Fitting a minibinder to a helix and loop of uracil-DNA glycosylase

The site on this Kineococcus uracil-DNA glycosylase posed an awkward chemical problem. It was a helix of small and aliphatic residues, flanked by arginines and ending in a glycine-proline loop, so a binder had to cover a nonpolar patch while accommodating charge and exposed backbone. All structures and outcomes here were computed, and none was measured at the bench.

Target: MPQPRGLADPTALEQRRAMLETDPDVQPLREWLEALRGRRPDSWVPDFDPAEAGVHSRVLFVLESPGAATQLEGGSGMVSVDNDDRTAETMWEVREEIGISEDDALLWNVIPWVPDASAGKPNADELAAGVKELRSLLPLLPRLEVVVLCGEYAQRGWKKSGPVLNDVTVVPVPLPSPRALTNQAKKEALTVGLARVRALIGPSRPRVVED

Starting binder: MSLFEEAKKMLEIIKEVLEELKKNADDEDTEDKLMANNLKEYYKAIEELMKKGETEEGRKELRKLFIQLLVYIFAIRLVMRRRRKRRRRKRRRR

Backbone model:
Amino acid sequence: MPQPRGLADPTALEQRRAMLETDPDVQPLREWLEALRGRRPDSWVPDFDPAEAGVHSRVLFVLESPGAATQLEGGSGMVSVDNDDRTAETMWEVREEIGISEDDALLWNVIPWVPDASAGKPNADELAAGVKELRSLLPLLPRLEVVVLCGEYAQRGWKKSGPVLNDVTVVPVPLPSPRALTNQAKKEALTVGLARVRALIGPSRPRVVED
Amino acid sequence: MSLFEEAKKMLEIIKEVLEELKKNADDEDTEDKLMANNLKEYYKAIEELMKKGETEEGRKELRKLFIQLLVYIFAIRLVMRRRRKRRRRKRRRR
């Protein structure tokens, strides 16, 4: 998308939702997602964005949990930097600035489901449950080089029960939100952290595997 | 300026950044190795464009690659600057 909040356009949204059904690079992730949804029938878990890299992702951005813009009613139904919300817009702008391509990236959450509104913020048990699901997602990303832990919840959950990864670098950054950008120390930490992410990945590689 | 001349300037920039990286490198740091390897991949991509000859498509591809390279170099230099600050603070505390 050439501008942030692109899925606010109904035509763009319809096209993106149609890609979910046909994009072969997202189907293994959707199968994983359907299994998760079966285990949590009372919770909403949005889809992966088919415009991103799917199973070919080299960078996984891990945020906190799905917001209102991921709802099927009134939102996109997926976790996307193109969503009509402030955090998605901030991530879109920063990824554009540092040159991280959607051909290399995947956006997700440490808590894949929308939290219960009556419960407020996720507790330690919910965070542990989310990290357990995330651990089962990672084997589906064989090209993964970097995991970016955006914000306190992703970092806390990963530190407590996250996997030990070989050949994958874990980079903590502040949550890329409008509030973080108004705090100079957080803005600088975000900028340096994302520069480190950019430095760790190289040019886009062809999907054809070399023998 | 020809595609060949522009590409050679880009290759010289990569060589300069590789030397900067080597001067600041820790032999055991896997991230330093990754950054060096990534710069070499940009080097190879530029060389492949030079082999294809002078075409309008080649010039467009070189321009896109140059922009990507500039952003990449900026990121590397920011990381290297941050590491020099940390090493200086550690030496002062000893």
């Amino acid at each position: 998308m050439p501008q942030p909040r692109g899925l606010a356009d109904p035509t763009a949204l319809e096209q993106r939702r149609a890609m979910l059904e046909t994009d072969p690079d997202v189907q293994p992730l959707r199968e994983w997602l359907e299994a998760l949804r079966g285990r949590r029938p009372d919770s909403w878990v949005p889809d992966f964005d088919p415009a991103e890299a799917g199973v070919h992702s080299r960078v996984l951005f891990v945020l906190e949990s799905p917001g209102a813009a991921t709802q099927l009613e009134g939102g996109s139904g997926m976790v996307s930097v193109d969503n009509d919300d402030r955090t998605a817009e901030t991530m879109w702008e920063v990824r554009e600035e540092i040159g991280i391509s959607e051909d290399d990236a995947l956006l997700w959450n440490v808590i894949p489901w929308v939290p219960d509104a009556s419960a407020g913020k996720p507790n330690a048990d919910e965070l542990a449950a989310g990290v357990k699901e995330l651990r089962s997602l990672l084997p589906l990303l064989p090209r993964l080089e970097v995991v970016v832990l955006c914000g306190e919840y992703a970092q806390r959950g990963w530190k407590k029960s996250g996997p030990v990864l070989n050949d994958v670098t874990v980079v903590p950054v502040p949550l890329p939100s409008p509030r973080a950008l108004t705090n100079q120390a957080k803005k600088e930490a975000l900028t340096v952290g994302l520069a480190r992410v950019r430095a760790l990945i190289g040019p886009s590689r062809p999907r054809v595997v070399e023998d | 300026m020809s595609l060949f001349e522009e590409a050679k300037k880009m290759l010289e920039i990569i060589k300069e950044v590789l030397e900067e990286l080597k001067k600041n490198a820790d032999d055991e740091d896997t991230e330093d190795k990754l950054m060096a390897n990534n710069l070499k991949e940009y080097y190879k991509a530029i060389e492949e464009l030079m082999k294809k000859g002078e075409t309008e498509e080649g010039r467009k591809e070189l321009r896109k690659l140059f922009i990507q390279l500039l952003v990449y170099i900026f990121a590397i230099r920011l990381v290297m600057r941050r590491r020099r600050k940390r090493r200086r603070r550690k030496r002062r505390r000893r």

The 94-residue binder faced the site with its second and third helices. Each step was made on the template, the best design up to that point, and compared with it.

Step 1. Binder Leu34 to Phe sharply decreased the predicted affinity. Leu34, on the second helix, had only grazed target Leu200. The variant could not be placed reliably, so crowding by the rigid ring was only a possible explanation.

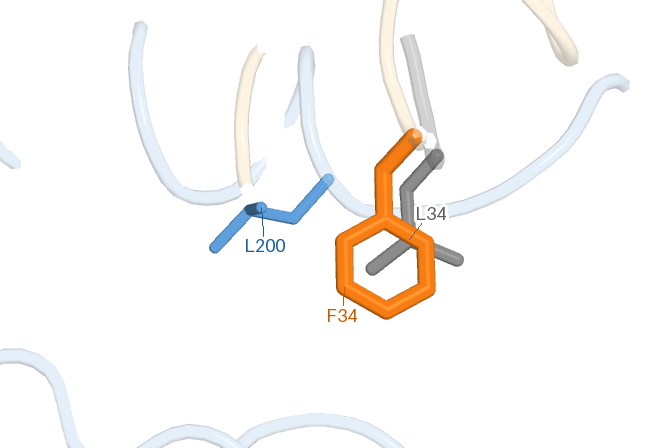
Leu34 to Phe beside target Leu200, with the old side chain gray, the new one orange and the target's residues blue. Throughout, dashed lines are the polar contacts of just the one model drawn; only those that persist from model to model count as bonds in the text.

Step 2. With binder Met35 changed to Arg, the modelled interaction suffered badly. The methionine, also on the second helix, had rested against target Ala199, and no convincing complex emerged without it. A positive charge was probably ill suited to a nonpolar spot near the target's arginines.

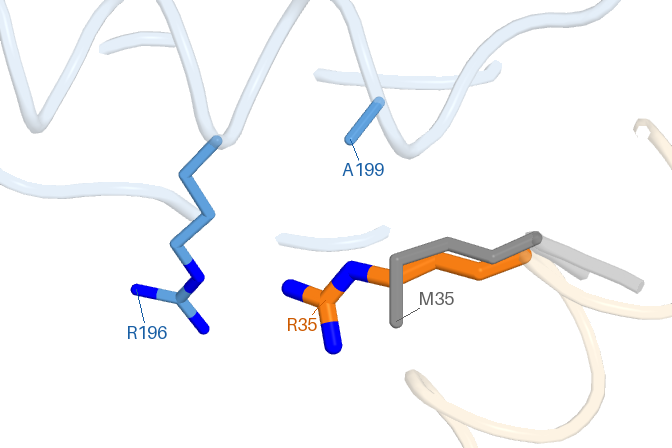
Met35 to Arg, with target Arg196 and Ala199.

Step 3. Relative to the template, binder Ile76 to Glu made predicted binding much weaker. This third-helix residue had lain just within reach of target Ala199. The variant's docking was uncertain, but a carboxylate there may have been costly to shield from water.

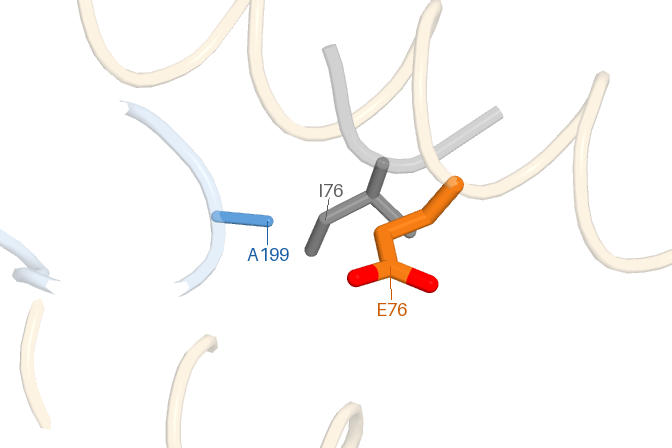
Ile76 to Glu near target Ala199.

Step 4. Binder Glu31 to Ala with Leu34 to Gln decreased the computed affinity. Both new side chains lay against target Leu200, but the salt bridge from Glu31 to target Arg196 was gone. Binder Asp29 paired with that arginine instead, evidently without making up for the two mutations, whose effects could not be separated.

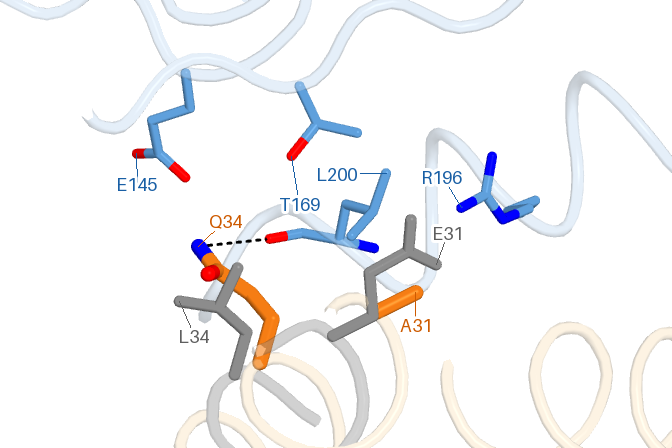
Glu31 to Ala and Leu34 to Gln, with target Glu145, Thr169, Arg196 and Leu200.

Step 5. The predicted interaction suffered severely when binder Glu31 became Lys. The glutamate had both paired with target Arg196 and leaned on Leu200, whereas the variant found no dependable orientation. Reversing the charge presumably turned attraction into repulsion.

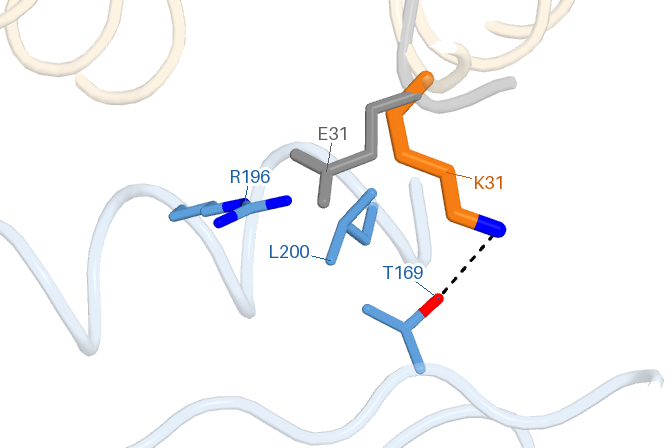
Glu31 to Lys, with target Thr169, Arg196 and Leu200.

Step 6. Binder Ile76 to Ala made modelled binding stronger, and the variant became the template. Like the isoleucine, the alanine only brushed target Ala199. Elsewhere, binder Tyr42 settled against target Gly202 and gave up its hydrogen bond to Arg198. These contacts did not clearly explain the gain, though a small, uncharged residue may have let the helices seat more comfortably.

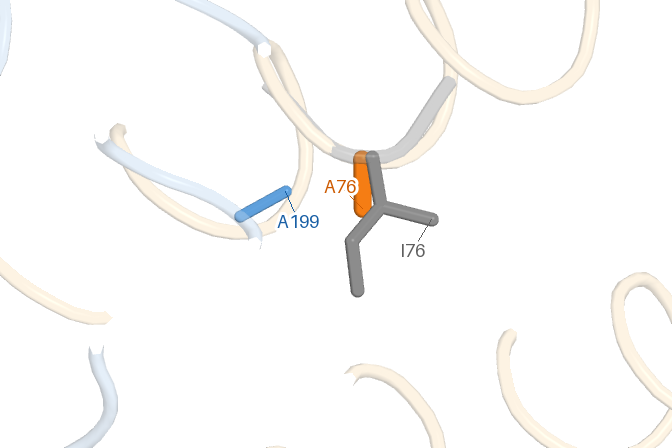
Ile76 to Ala beside target Ala199.

Step 7. Predicted affinity decreased with binder Met35 to Ile and Asn38 to Gln together. Met35 had covered target Ala199, while Asn38, a turn along the helix, had hydrogen-bonded to the backbone of Ala199, Leu200 and Gly202. The binder moved to a different pose in which neither new residue kept a lasting contact. Either mutation could have been responsible.

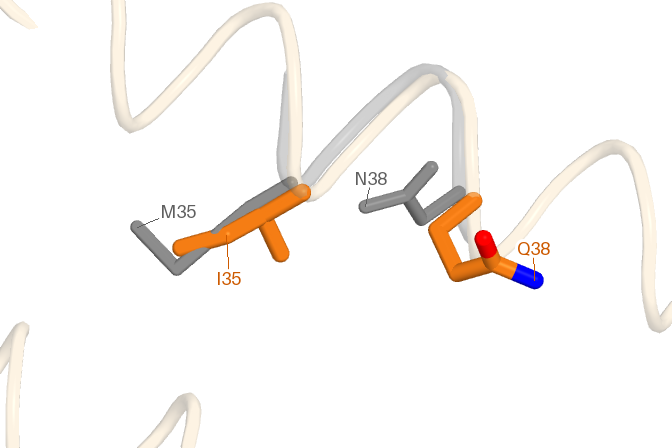
Asn38 to Gln and Met35 to Ile, with the old binder laid onto the new pose and no target residue close enough to draw.

Step 8. The computed interaction suffered greatly from binder Asn38 to Phe. The binder again docked differently, with the ring making no stable contact. Phenylalanine lacked the amide that had gripped the backbone where the target helix ended, which likely explained the loss.

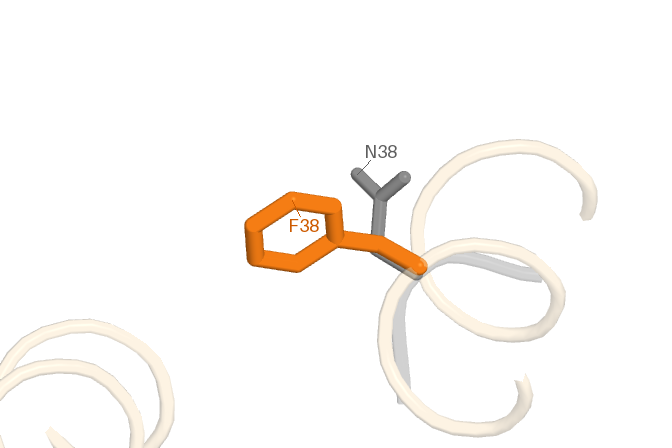
Asn38 to Phe, with the old binder superposed on the new pose and no target residue in range.

Step 9. Against the template, binder Ala75 to Leu made predicted binding far weaker. The alanine's methyl group, on the third helix, had nestled against target Ala195 and Arg198. No trustworthy pose remained, suggesting that the helices met too closely there to admit a leucine.

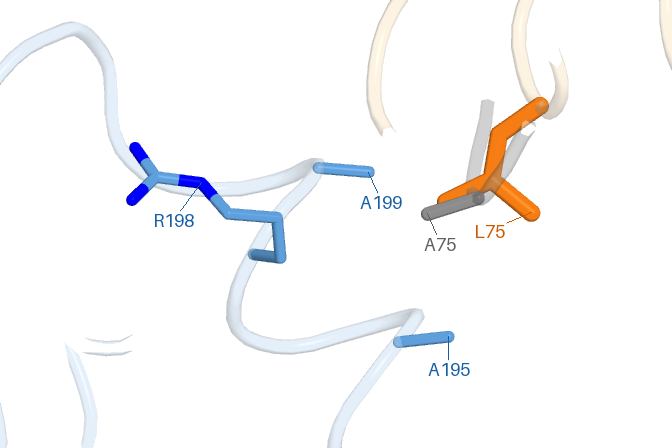
Ala75 to Leu, with target Ala195, Arg198 and Ala199.

Step 10. Binder Ala75 to Pro also decreased the expected affinity steeply, and left the binder's placement unresolved. Proline has no backbone NH and tends to bend a helix, so it probably disturbed the same close fit against target Ala195 and Arg198.

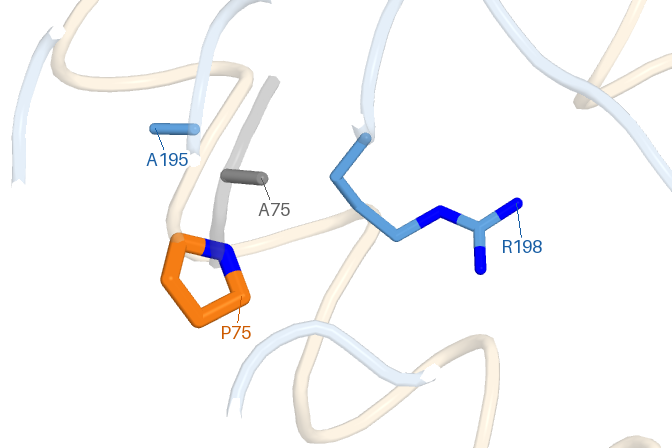
Ala75 to Pro, laid onto the earlier design's pose, with target Ala195 and Arg198.

Step 11. With binder Asn38 changed to Asp, the modelled interaction suffered heavily. The pose changed and the aspartate held no consistent contact. Aspartate is about the size of asparagine but cannot donate hydrogen bonds to backbone carbonyls. Taken with the Phe and Gln variants, this suggested that the position needed both a donor and the proper reach.

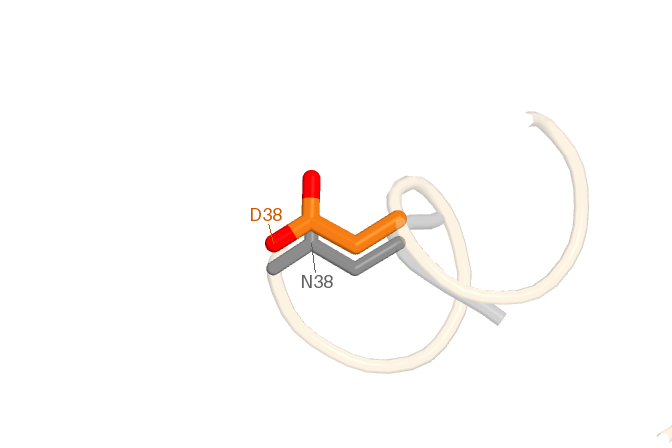
Asn38 to Asp, with the old binder overlaid on the new pose and no target residue near enough to show.

Step 12. Binder Glu31 to Met with Arg82 to Leu made predicted binding weaker. Met31 lay across target Arg196, Ala199 and Leu200, and Leu82, on the third helix, preserved the contact with Val192. However, the salt bridges from Glu31 to target Arg196 and from Arg82 to target Glu188 both vanished. The added nonpolar contact apparently did not repay that combined loss.

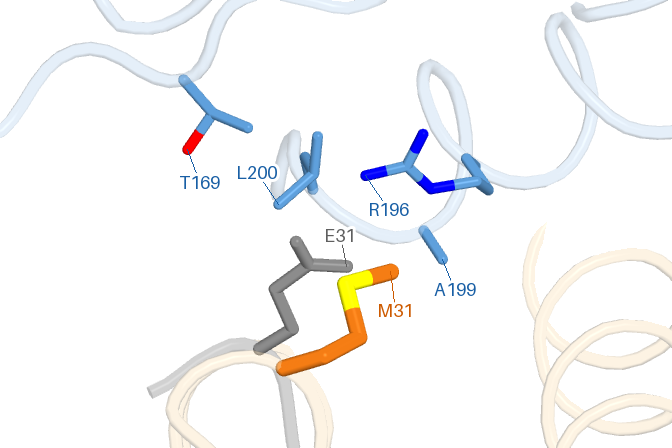
Glu31 to Met, with target Thr169, Arg196, Ala199 and Leu200.

Step 13. Binder Leu34 to Ile with Phe74 to Arg increased the predicted affinity, and both were carried into the template. Ile34 sat properly against target Leu200, which the leucine had only skimmed. Position 74, on the third helix, made no persistent target contact before or after. The closer aliphatic fit was the visible change, but neither mutation was tested alone, so the credit stayed with the pair.

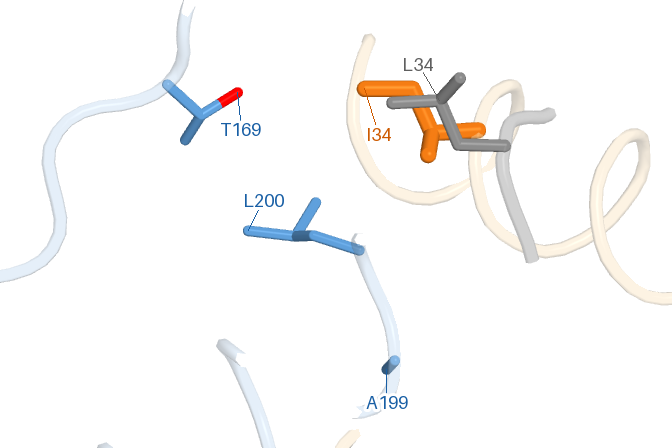
Leu34 to Ile, with target Thr169, Ala199 and Leu200.

Step 14. The computed interaction was essentially unaffected by binder Glu12 to Lys, which was not kept. Neither side chain at this first-helix position engaged the target, which probably explained why this charge reversal was tolerated.

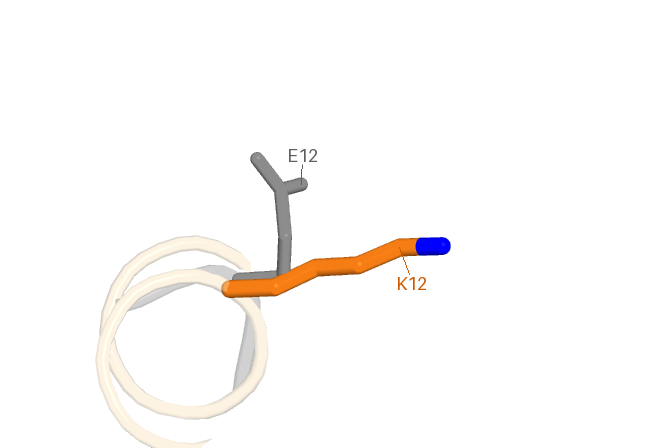
Glu12 to Lys, with no target residue close enough to draw.

Step 15. Binder Ala45 to Arg with Ile73 to Val made predicted binding neither stronger nor weaker, and the template stood. From the second helix, Arg45 reached target Pro203 and hydrogen-bonded to the backbone of Ser204, contacts the alanine had lacked. Position 73 stayed out of contact. New interactions at this probably wet rim may have been worth little.

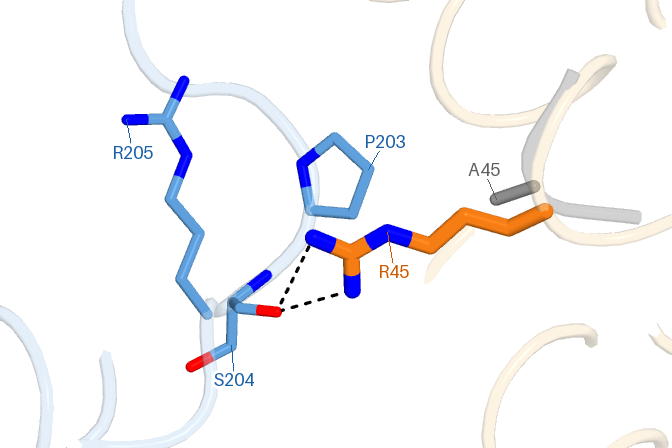
Ala45 to Arg, with target Pro203, Ser204 and Arg205.

Step 16. Modelled affinity was roughly maintained with binder Met35 to Phe and Gln68 to Asp, and neither was adopted. Phe35 covered target Leu200 as well as Ala199, and Asp68 formed a salt bridge to Arg198 where the glutamine had been unengaged. Binder Tyr42 regained its hydrogen bond to Arg198, Tyr72 met Gly202 and Leu78 met Val192, while Val71 lost Ile98. The contacts did not explain why so many additions brought no net benefit.

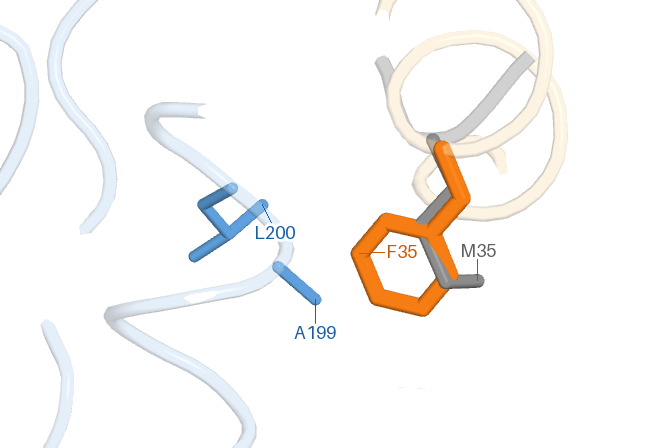
Met35 to Phe, with target Ala199 and Leu200.

Step 17. The predicted interaction suffered badly from binder Tyr72 to Arg. The tyrosine, on the third helix, had lain against target Arg198 and Ala199 and hydrogen-bonded to the Ala199 backbone. The variant had no well-defined binding mode, plausibly because a flexible cation beside Arg198 was a poor substitute for the ring.

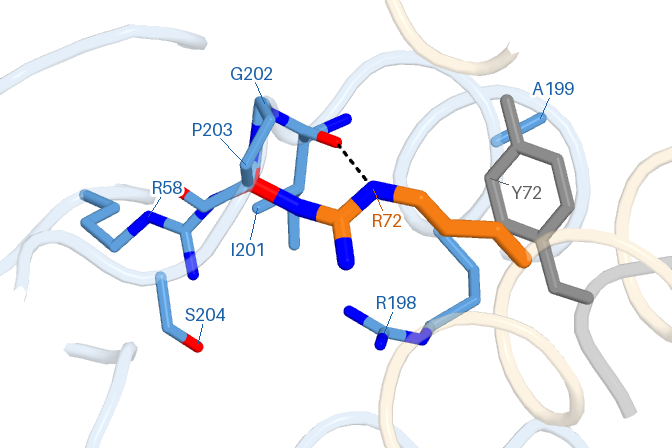
Tyr72 to Arg, with target Arg58, Arg198, Ala199 and the stretch from Ile201 to Ser204.

Step 18. Relative to the template, binder Val71 to Phe left expected binding about the same, and it was not retained. The valine had touched target Ile98, while the ring spread over Glu97, Ile98 and Gly99. This edge seemed to have room for bulk without rewarding it.

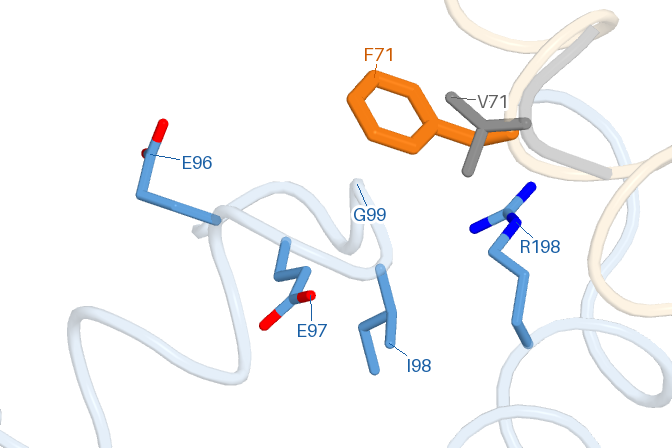
Val71 to Phe, with target Glu96, Glu97, Ile98, Gly99 and Arg198.

The best design came from step 13 and carried Leu34 to Ile, Phe74 to Arg and Ile76 to Ala. Its interface was modelled with confidence, and it was predicted to bind far better than the starting design.

Final binder: MSLFEEAKKMLEIIKEVLEELKKNADDEDTEDKIMANNLKEYYKAIEELMKKGETEEGRKELRKLFIQLLVYIRAARLVMRRRRKRRRRKRRRR

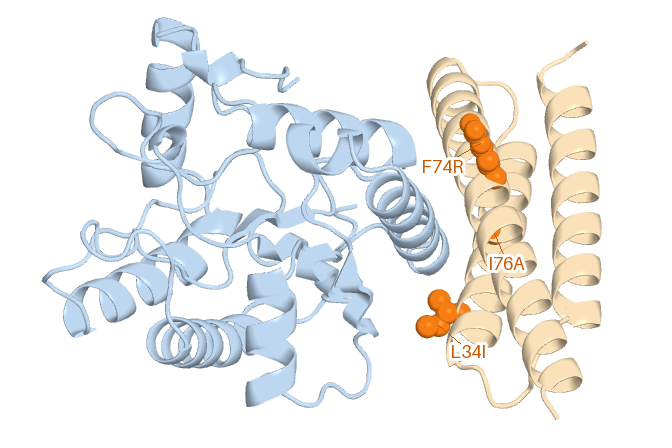
The final complex, with the target pale blue, the binder pale orange and the side chains that differ from the start as orange spheres.

For this target, the predictions favored a close, mostly nonpolar fit held by well-placed polar groups. On the binder's third helix, that meant alanine at 75 against target Ala195 and Arg198, alanine at 76, and tyrosine at 72 over Arg198 and Ala199. On the second, it meant asparagine at 38 for the target backbone, glutamate at 31 opposite Arg196, and a nonpolar residue such as methionine at 35 over Ala199. Isoleucine at 34 against Leu200 was favored in company with Arg74. Binder Tyr42, Leu78, Val79 and Arg82 extended the interface but were never tested singly.

The predictions argued against positive charge at binder positions 31, 35 and 72, negative charge at 38 and 76, an aromatic ring at 34 or 38, and leucine or proline at 75. Extra contacts from positions 45, 68 and 71 were tolerated, but brought no predicted gain in the variants tried.